Nanobody design against a Poribacteria KOW domain protein

One glutamate, partway along an acidic helix, stood out at this site, with side chains from the starting nanobody's CDR1 and CDR2 gathered around it. The target was a KOW domain-containing protein from a Poribacteria bacterium, possibly one domain of a longer chain. Every structure and outcome here was computed, and none was measured.

Target sequence: MTEQSRLSIGDEVLIITGADDENTGVLVGSNEDTVNERMLYTVKIENRLWVGPANRVFSTGTTAEDARELLREYEAKQSDELLVQQAQREEEERRLTEAEDVEEAEPTEE

Starting nanobody: QVQLVESGGGLVQAEGSLRLSCLVSGDISGTYMLGWYRQAPGKQREFVARIFSSGRIKYADSVRGRFTISKDNSKKTLYLQMGSLQPEDTAVYYCRLLTNVPYWGQGTQVTVSS

The two are predicted to dock like this:
């Protein structure tokens, strides 16, 4: 069932694999990545499988240029959300450290 | 299900103005882009303008300074204000929504007479 994405198993799809790299293949599976709270798609490209986030997978009616522009918007939004969440955790840890004399945790780098 | 319905096309004299509207029915959320494309007879469909869910806007060079794209989220409507129209702007104008799958409207005809 692909009603949320309007993509179905068996559809030919465009995938954005790199900054200047894209491929077409057939959508063969999907699963949740509960650790990162995102959907992953499995795409068959000739003799191999590609697995990646759903926001890199598009219908073939979409040009690579348009797909990349949309992907950039998604990634910018996600990066901003991660920065806000990190700042909130650091502030909460600072408050707890002041109350309990617990060593301050350093931010995690990507 | 998402549907796009364009309106506001018509016949206008050169140097005139028109405002196109596109009503978006259905739920759209998250990251997307809305835009306008146009197709003259015998030519390929070409990009005119787009506005992203973030509010970022991009125009084709041929319309920059003459056309203005905007959206009204409360009315679920995308607009294209077209000014300084020329005969070469004559085309069927299409509204487009892009998520991982493209959605197209049925188009509205704009004819600019000399």
């Amino acid at each position: 069932m692909t009603e949320q994405s309007r993509l179905s198993i068996g559809d030919e799809v465009l995938i954005i694999t790199g900054a200047d790299d894209e491929n077409t293949g057939v959508l063969v599976g999907s699963n949740e990545d509960t650790v990162n709270e995102r959907m992953l798609y499995t795409v068959k490209i000739e003799n191999r499988l590609w697995v990646g986030p759903a926001n890199r997978v598009f219908s073939t009616g979409t040009t690579a240029e348009d797909a990349r522009e949309l992907l950039r918007e998604y990634e910018a939004k996600q990066s901003d959300e991660l920065l806000v969440q990190q700042a909130q955790r650091e502030e909460e840890e600072r408050r707890l450290t002041e109350a309990e004399d617990v060593e301050e945790a350093e931010p995690t780098e990507e | 299900q998402v549907q796009l319905v364009e309106s506001g096309g018509g016949l206008v004299q050169a140097e005139g103005s028109l405002r196109l509207s596109c009503l978006v029915s259905g739920d759209i959320s998250g990251t997307y882009m809305l835009g306008w494309y146009r197709q003259a007879p015998g030519k390929q469909r070409e990009f005119v303008a787009r506005i992203f869910s973030s509010g970022r806007i991009k125009y084709a060079d041929s319309v920059r300074g003459r056309f203005t794209i905007s959206k009204d989220n409360s009315k679920k409507t995308l607009y294209l204000q077209m000014g300084s129209l020329q005969p070469e702007d004559t085309a069927v104008y299409y509204c487009r929504l892009l998520t991982n799958v493209p959605y197209w409207g049925q188009g509205t005809q704009v004819t600019v007479s000399s």

Numbering ran sequentially along each chain, without an antibody scheme. The glutamate was the target's E73, on a helix that also presented E65, D66, E69, L70, Y74 and K77. Beside it lay a target loop, A54 to T62, and the N-terminal tail. Each candidate was made from the incumbent, the best design so far, and compared with it.

1. With T31→V in CDR1 and Y103→W in CDR3, predicted binding resembled that of the incumbent. Valine lacked threonine's hydroxyl and kept contact with the target's E73 and Y74, trading L70 for K77. Tryptophan reached the target's S5, where tyrosine had held no steady contact. The added nonpolar surface brought no net benefit, and the starting design stayed.

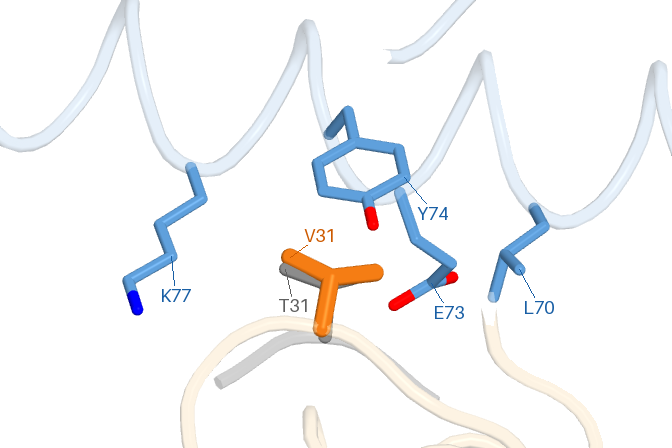
T31→V beside the target's L70, E73, Y74 and K77, with the old side chain gray, the new one orange and target residues blue. Throughout, dashed lines are the polar contacts of just the one model drawn; the text goes by what most predictions agree on, which may be fewer bonds.

2. The binder with F52→R in CDR2 and T99→F in CDR3 was predicted to underperform the incumbent by a wide margin. Phenylalanine 52 had rested against the target's E69 and E73, while threonine 99 had only grazed F58 and L70. Arginine might seem suited to those glutamates, but the candidate could not be placed reliably. Losing a flat packing face or crowding CDR3 could each have been responsible, and neither edit was kept.

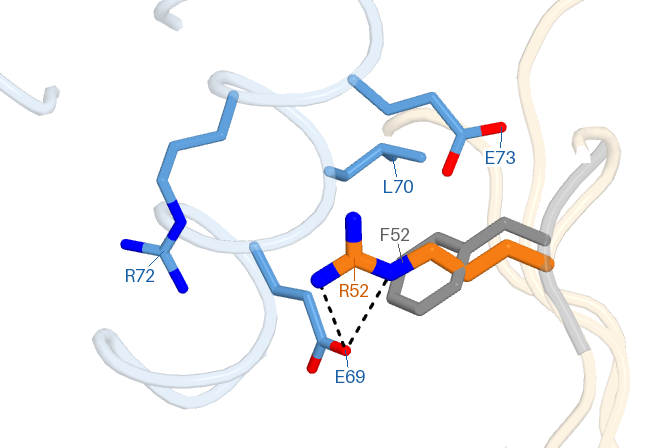
F52→R with the target's E69, L70, R72 and E73.

3. In the candidate with G30→A in CDR1, R50→Q in CDR2 and R96→L in CDR3, the modelled interaction was greatly weakened. No dependable pose emerged. Glycine had barely reached the target's K77, but R50 had formed salt bridges with D66 and E69, and R96 with D66. Removing positive charge opposite an acidic helix was the likeliest cause, though no edit was isolated. All were dropped.

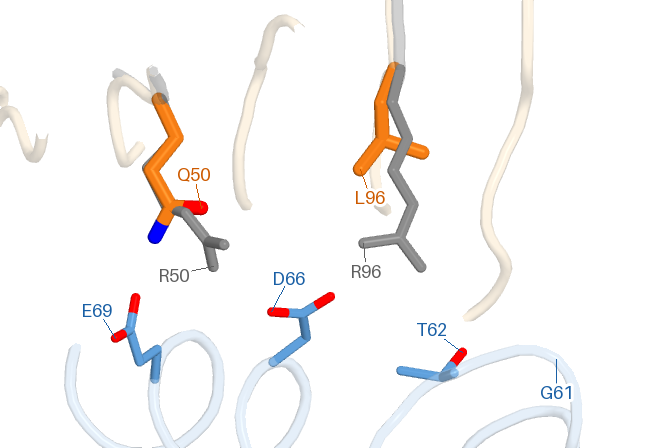
R50→Q and R96→L, laid onto the incumbent's pose, with the target's G61, T62, D66 and E69.

4. Y32→T in CDR1, S54→Q in CDR2 and Y103→R in CDR3 were predicted to render the binder less potent than the incumbent. Serine 54 had hydrogen-bonded to the target's E73, which the longer glutamine only brushed. Threonine lost tyrosine's faint contact with the target's L70, and arginine scarcely met S5. The binder's S53 picked up a hydrogen bond to E73, but its R56 lost a salt bridge there. That exchange may have been unfavorable, and the incumbent stood.

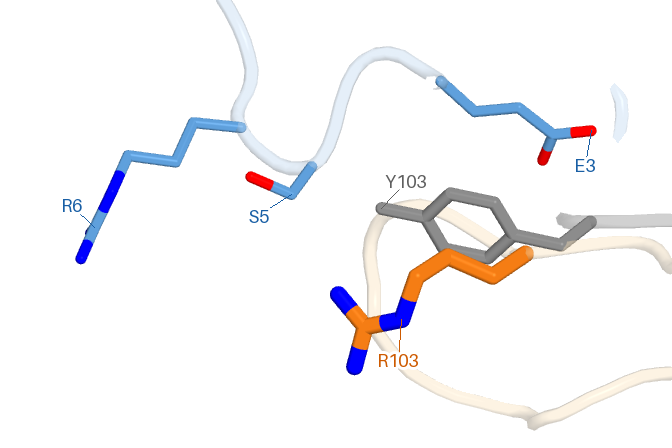
Y103→R near the target's E3, S5 and R6.

5. With M33→L in CDR1, S54→M in CDR2 and T99→S in CDR3, the complex was expected to form far less readily than the incumbent's. The binding position was left uncertain. Methionine 33 had lain against the target's D66, where branched leucine may have fitted poorly, and methionine at 54 had no hydroxyl to offer E73. Serine trimmed a threonine already marginal to the interface. The effects could not be separated, and the candidate was discarded.

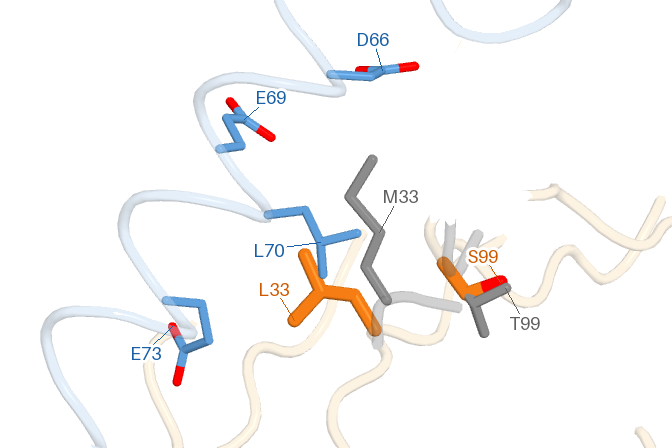
M33→L and T99→S, shown with the target's D66, E69, L70 and E73.

6. The modelled complex suggested that G30→F in CDR1 and F52→L in CDR2 tightened binding relative to the incumbent. Phenylalanine lay against the target's K77, which glycine had hardly reached; a lysine's long aliphatic stem can support an aromatic ring. Leucine kept the packing on the target's E73 but left E69. The binder's S53 gained a hydrogen bond to E73, its K58 switched from E69 to E65, and its R50 lost the bridge to D66. Neither edit could be credited alone, and both entered the new incumbent.

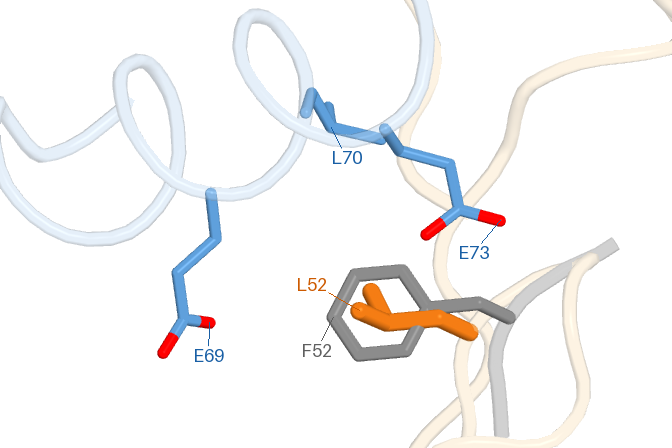
F52→L against the target's E69, L70 and E73.

7. With M33→A in CDR1 and L52→N in CDR2, predicted binding trailed far behind the incumbent's. Methionine and leucine had both covered the target helix, leucine at E73, and their replacements yielded no trustworthy pose. Alanine was much shorter and asparagine polar, so a loss of nonpolar packing was a reasonable inference. Neither was retained.

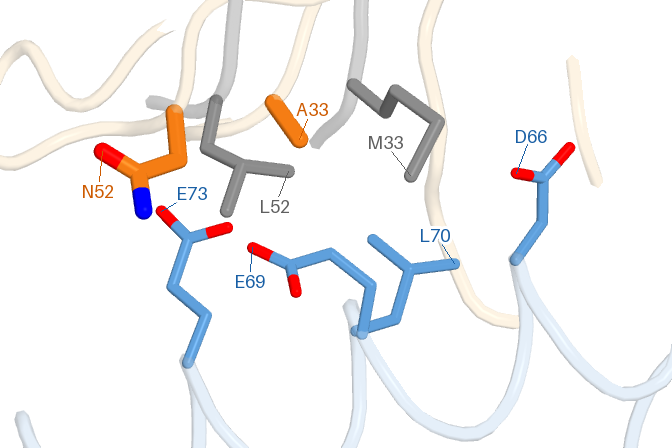
L52→N and M33→A facing the target's D66, E69, L70 and E73.

8. The binder with P102→K in CDR3 was predicted to outbind the incumbent. Proline, which has no backbone NH to donate, had only skimmed the target's S59. Lysine paired backbone to backbone with the target's S5, and both hydrogen-bonded to and packed against G61. The binder's Y103 moved from S5 to T2, its V101 met Q4, and framework L4 hydrogen-bonded to T2. Freeing the backbone probably helped CDR3 align with the target's tail, and the edit was carried forward.

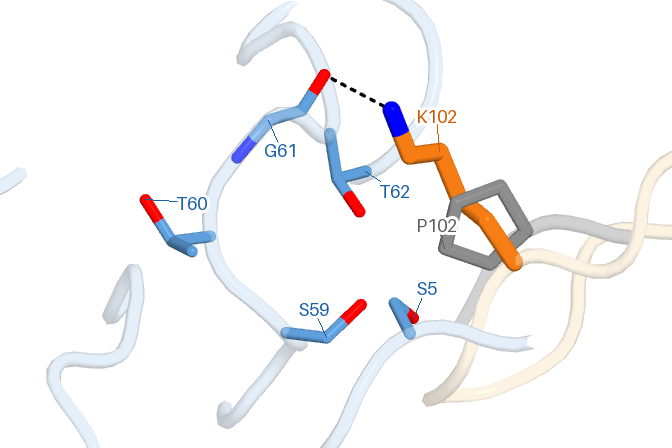
P102→K among the target's S5, S59, T60, G61 and T62.

9. In the candidate with L52→P in CDR2 plus R96→F and Y103→D in CDR3, the computed interaction was much weaker than the incumbent's. Proline barely reached the target's E73, where leucine had packed. Phenylalanine gave up arginine's salt bridge to D66, and aspartate lost tyrosine's contacts with T2 and Q4. The binder's R50 traded E69 for E65 and D66, apparently without making up for losses across the site. The edits were rejected.

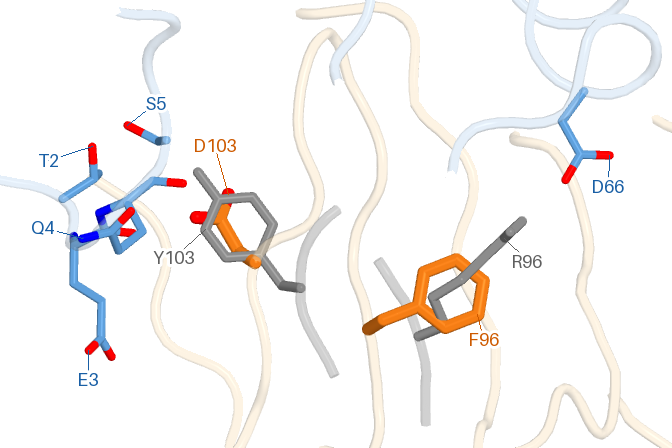
Y103→D and R96→F with the target's T2, E3, Q4, S5 and D66.

10. Y103→L alone, in CDR3, was predicted to leave the binder less potent than the incumbent. Tyrosine had lain across the target's T2 and Q4, whereas leucine touched E3. The binder's K102 lost its backbone pairing with S5, and its L4 lost the hydrogen bond to T2. The broad ring seemed to help hold the tail in register, so tyrosine stayed.

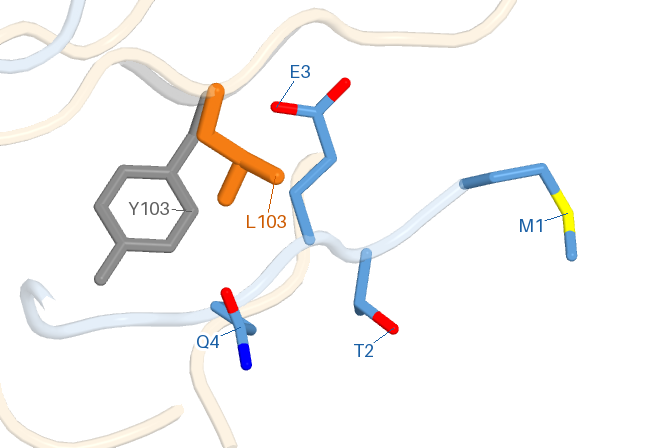
Y103→L along the target's M1, T2, E3 and Q4.

11. With T31→P in CDR1 and Y103→L in CDR3, the complex was expected to form far less readily than the incumbent's. Proline contacted the target's L70 and Y74 in place of threonine's E73 and Y74, and this time leucine kept T2 and Q4. The pose shifted, however, and the binder's R96 and L98 both lost the target's D66, although R50 gained it. Proline appeared to deepen the loss seen with leucine alone, at least in this background. The pair was dropped.

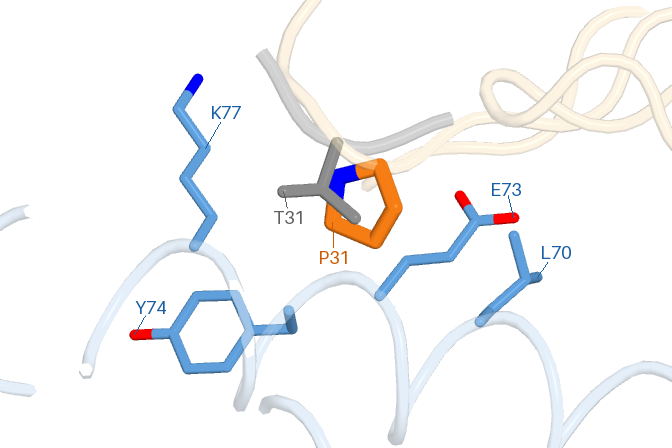
T31→P beside the target's L70, E73, Y74 and K77.

12. The modelling suggested that S54→K in CDR2 greatly loosened binding relative to the incumbent. Serine had hydrogen-bonded to the target's E73 through both backbone and hydroxyl. Lysine offered a complementary charge, yet no reliable pose was found, leaving no new contacts to explain the result. Charge alone seemed insufficient here, and the incumbent kept its serine.

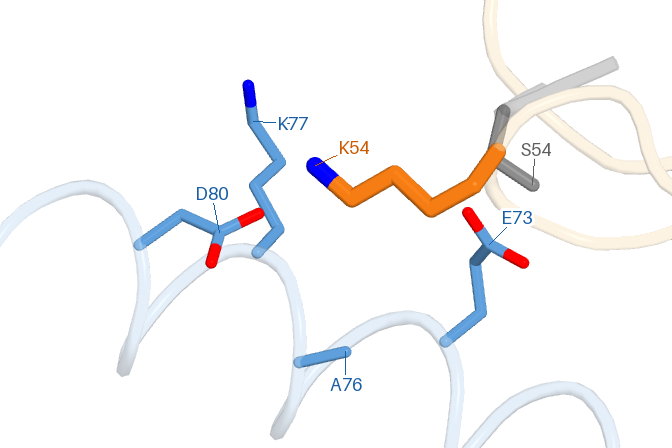
S54→K, laid onto the incumbent's pose, near the target's E73, A76, K77 and D80.

13. With M33→I in CDR1, predicted binding fell far short of the incumbent's. Methionine had spread across the target's D66, E69 and L70, and the isoleucine candidate had no convincing placement. Isoleucine is also hydrophobic, but shorter and branched near the backbone. A need for methionine's flexible reach would fit this and the earlier leucine and alanine candidates. Methionine remained.

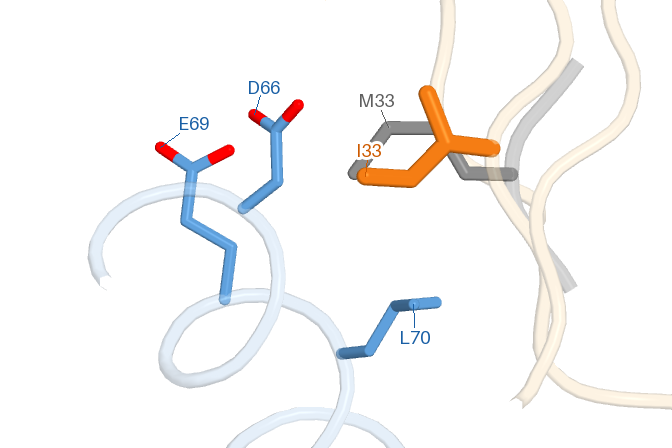
M33→I opposite the target's D66, E69 and L70.

14. The binder with T31→P in CDR1, S54→K in CDR2 and K102→N in CDR3 was predicted to outbind the incumbent. Asparagine preserved the backbone pairing with the target's S5 and exchanged lysine's G61 contacts for hydrogen bonds to S59, T60 and T62. Its compact amide, both donor and acceptor, suited that hydroxyl-rich loop. Proline sat on the target's L70 and Y74, while lysine 54 kept the backbone bond to E73 and packed against it. The binder's F30 rested on E73 and K77. The proline and lysine had fared badly in earlier candidates, so asparagine was a tempting explanation, but it was not tested alone. All three were carried forward.

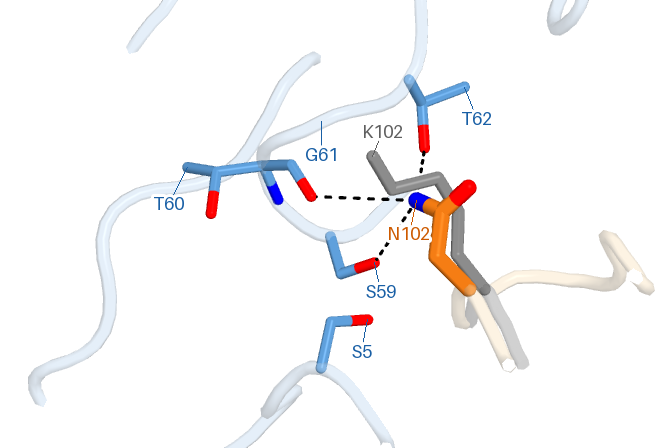
K102→N among the target's S5, S59, T60, G61 and T62.

15. In the candidate with Y32→N in CDR1 and S53→N in CDR2, the modelled interaction was weaker than the incumbent's. Position 32 stayed peripheral, just touching the target's L70. Asparagine 53 did not reproduce serine's hydrogen bond to the target's E73, and the binder's F30 came away from E73 and K77. Those losses may have outweighed a new salt bridge from the binder's R56 to E73. Neither edit was adopted.

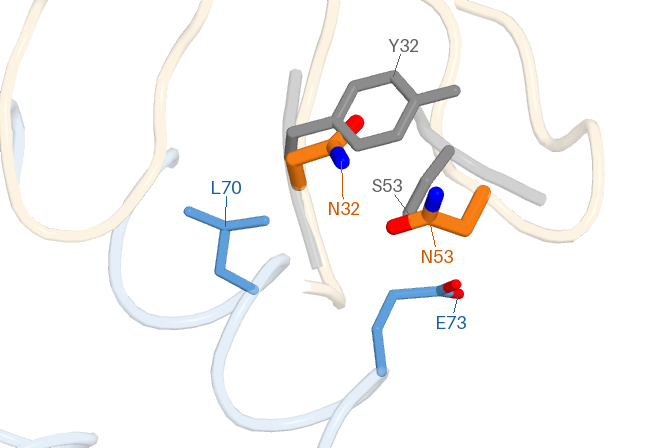
S53→N and Y32→N with the target's L70 and E73.

16. N102→P in CDR3 was predicted to make the binder less potent than the incumbent. Asparagine's hydrogen bonds to the target's S5, S59, T60 and T62 gave way to a glancing contact with S59. The binder's L4 and Y103 also lost the target's T2. This mirrored candidate 8 and supported a role for a free backbone NH at this position. Asparagine was retained.

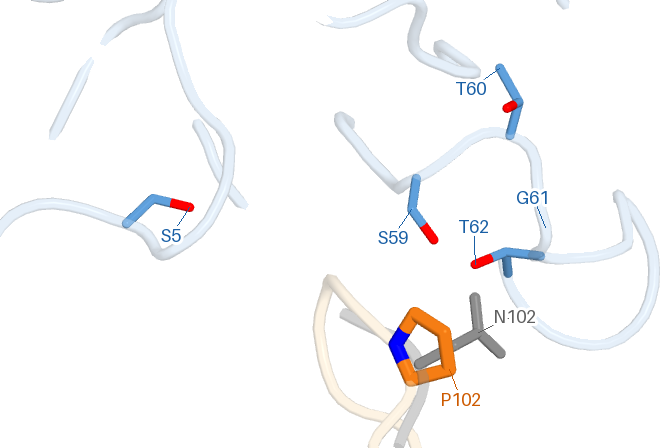
N102→P, shown with the target's S5, S59, T60, G61 and T62.

17. With S53→F in CDR2 plus L98→S and T99→A in CDR3, the complex was expected to form far less readily than the incumbent's. Phenylalanine replaced a hydrogen bond to the target's E73 with packing. Leucine 98 had bridged the target's T62, D66 and L70, whereas serine barely reached L70, and alanine 99 made only faint contacts. Lost bulk between target loop and helix plausibly contributed, though it was not isolated. The incumbent was unchanged.

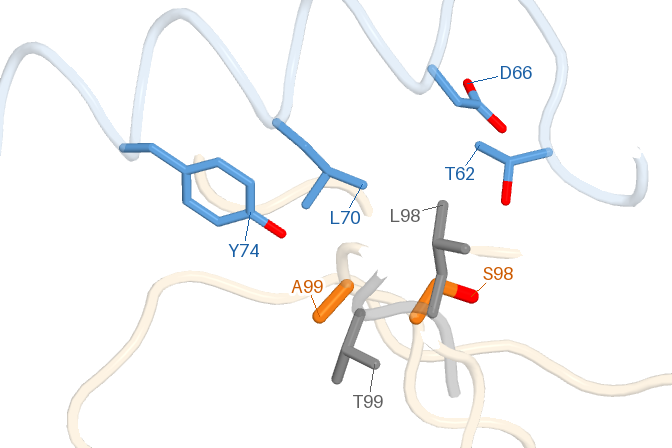
L98→S and T99→A near the target's T62, D66, L70 and Y74.

Candidate 14 was the best overall, with a confidently modelled interface and far better predicted binding than the start. It carried G30→F, T31→P, F52→L, S54→K and P102→N.

Final nanobody: QVQLVESGGGLVQAEGSLRLSCLVSGDISFPYMLGWYRQAPGKQREFVARILSKGRIKYADSVRGRFTISKDNSKKTLYLQMGSLQPEDTAVYYCRLLTNVNYWGQGTQVTVSS

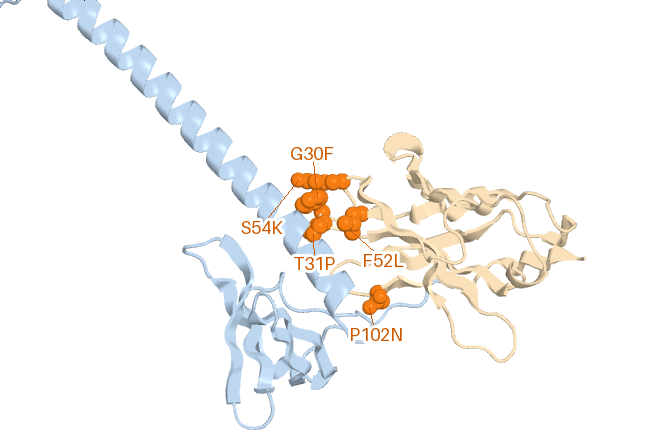
The whole final complex, with the target pale blue, the binder pale orange and side chains that differ from the start as orange spheres.

Along the target helix, the predictions favored positive charge combined with nonpolar packing. The binder's R96 paired with D66, R50 and R56 with E69, and K58 with E65. Flexible M33 and bulky L98 covered D66, with L98 also reaching L70. Around the target's E73, the favored set was nonpolar L52, the small hydroxyl of S53, a backbone bond from position 54 and an aromatic F30 extending to K77.

At the target's loop and tail, the predictions favored hydrogen bonding: the binder's N100 to A54, V57 and S59, and a non-proline residue at 102 pairing with S5, with asparagine in the best design. An aromatic ring at 103 suited T2 and Q4.

The predictions argued most directly against proline at binder position 102, isoleucine at 33 and leucine at 103. Removing R50 or R96, shrinking L98 and making position 52 polar also looked unfavorable, though only in combined edits. P31 and K54 were favored only together with N102, and should not be assumed to help on their own.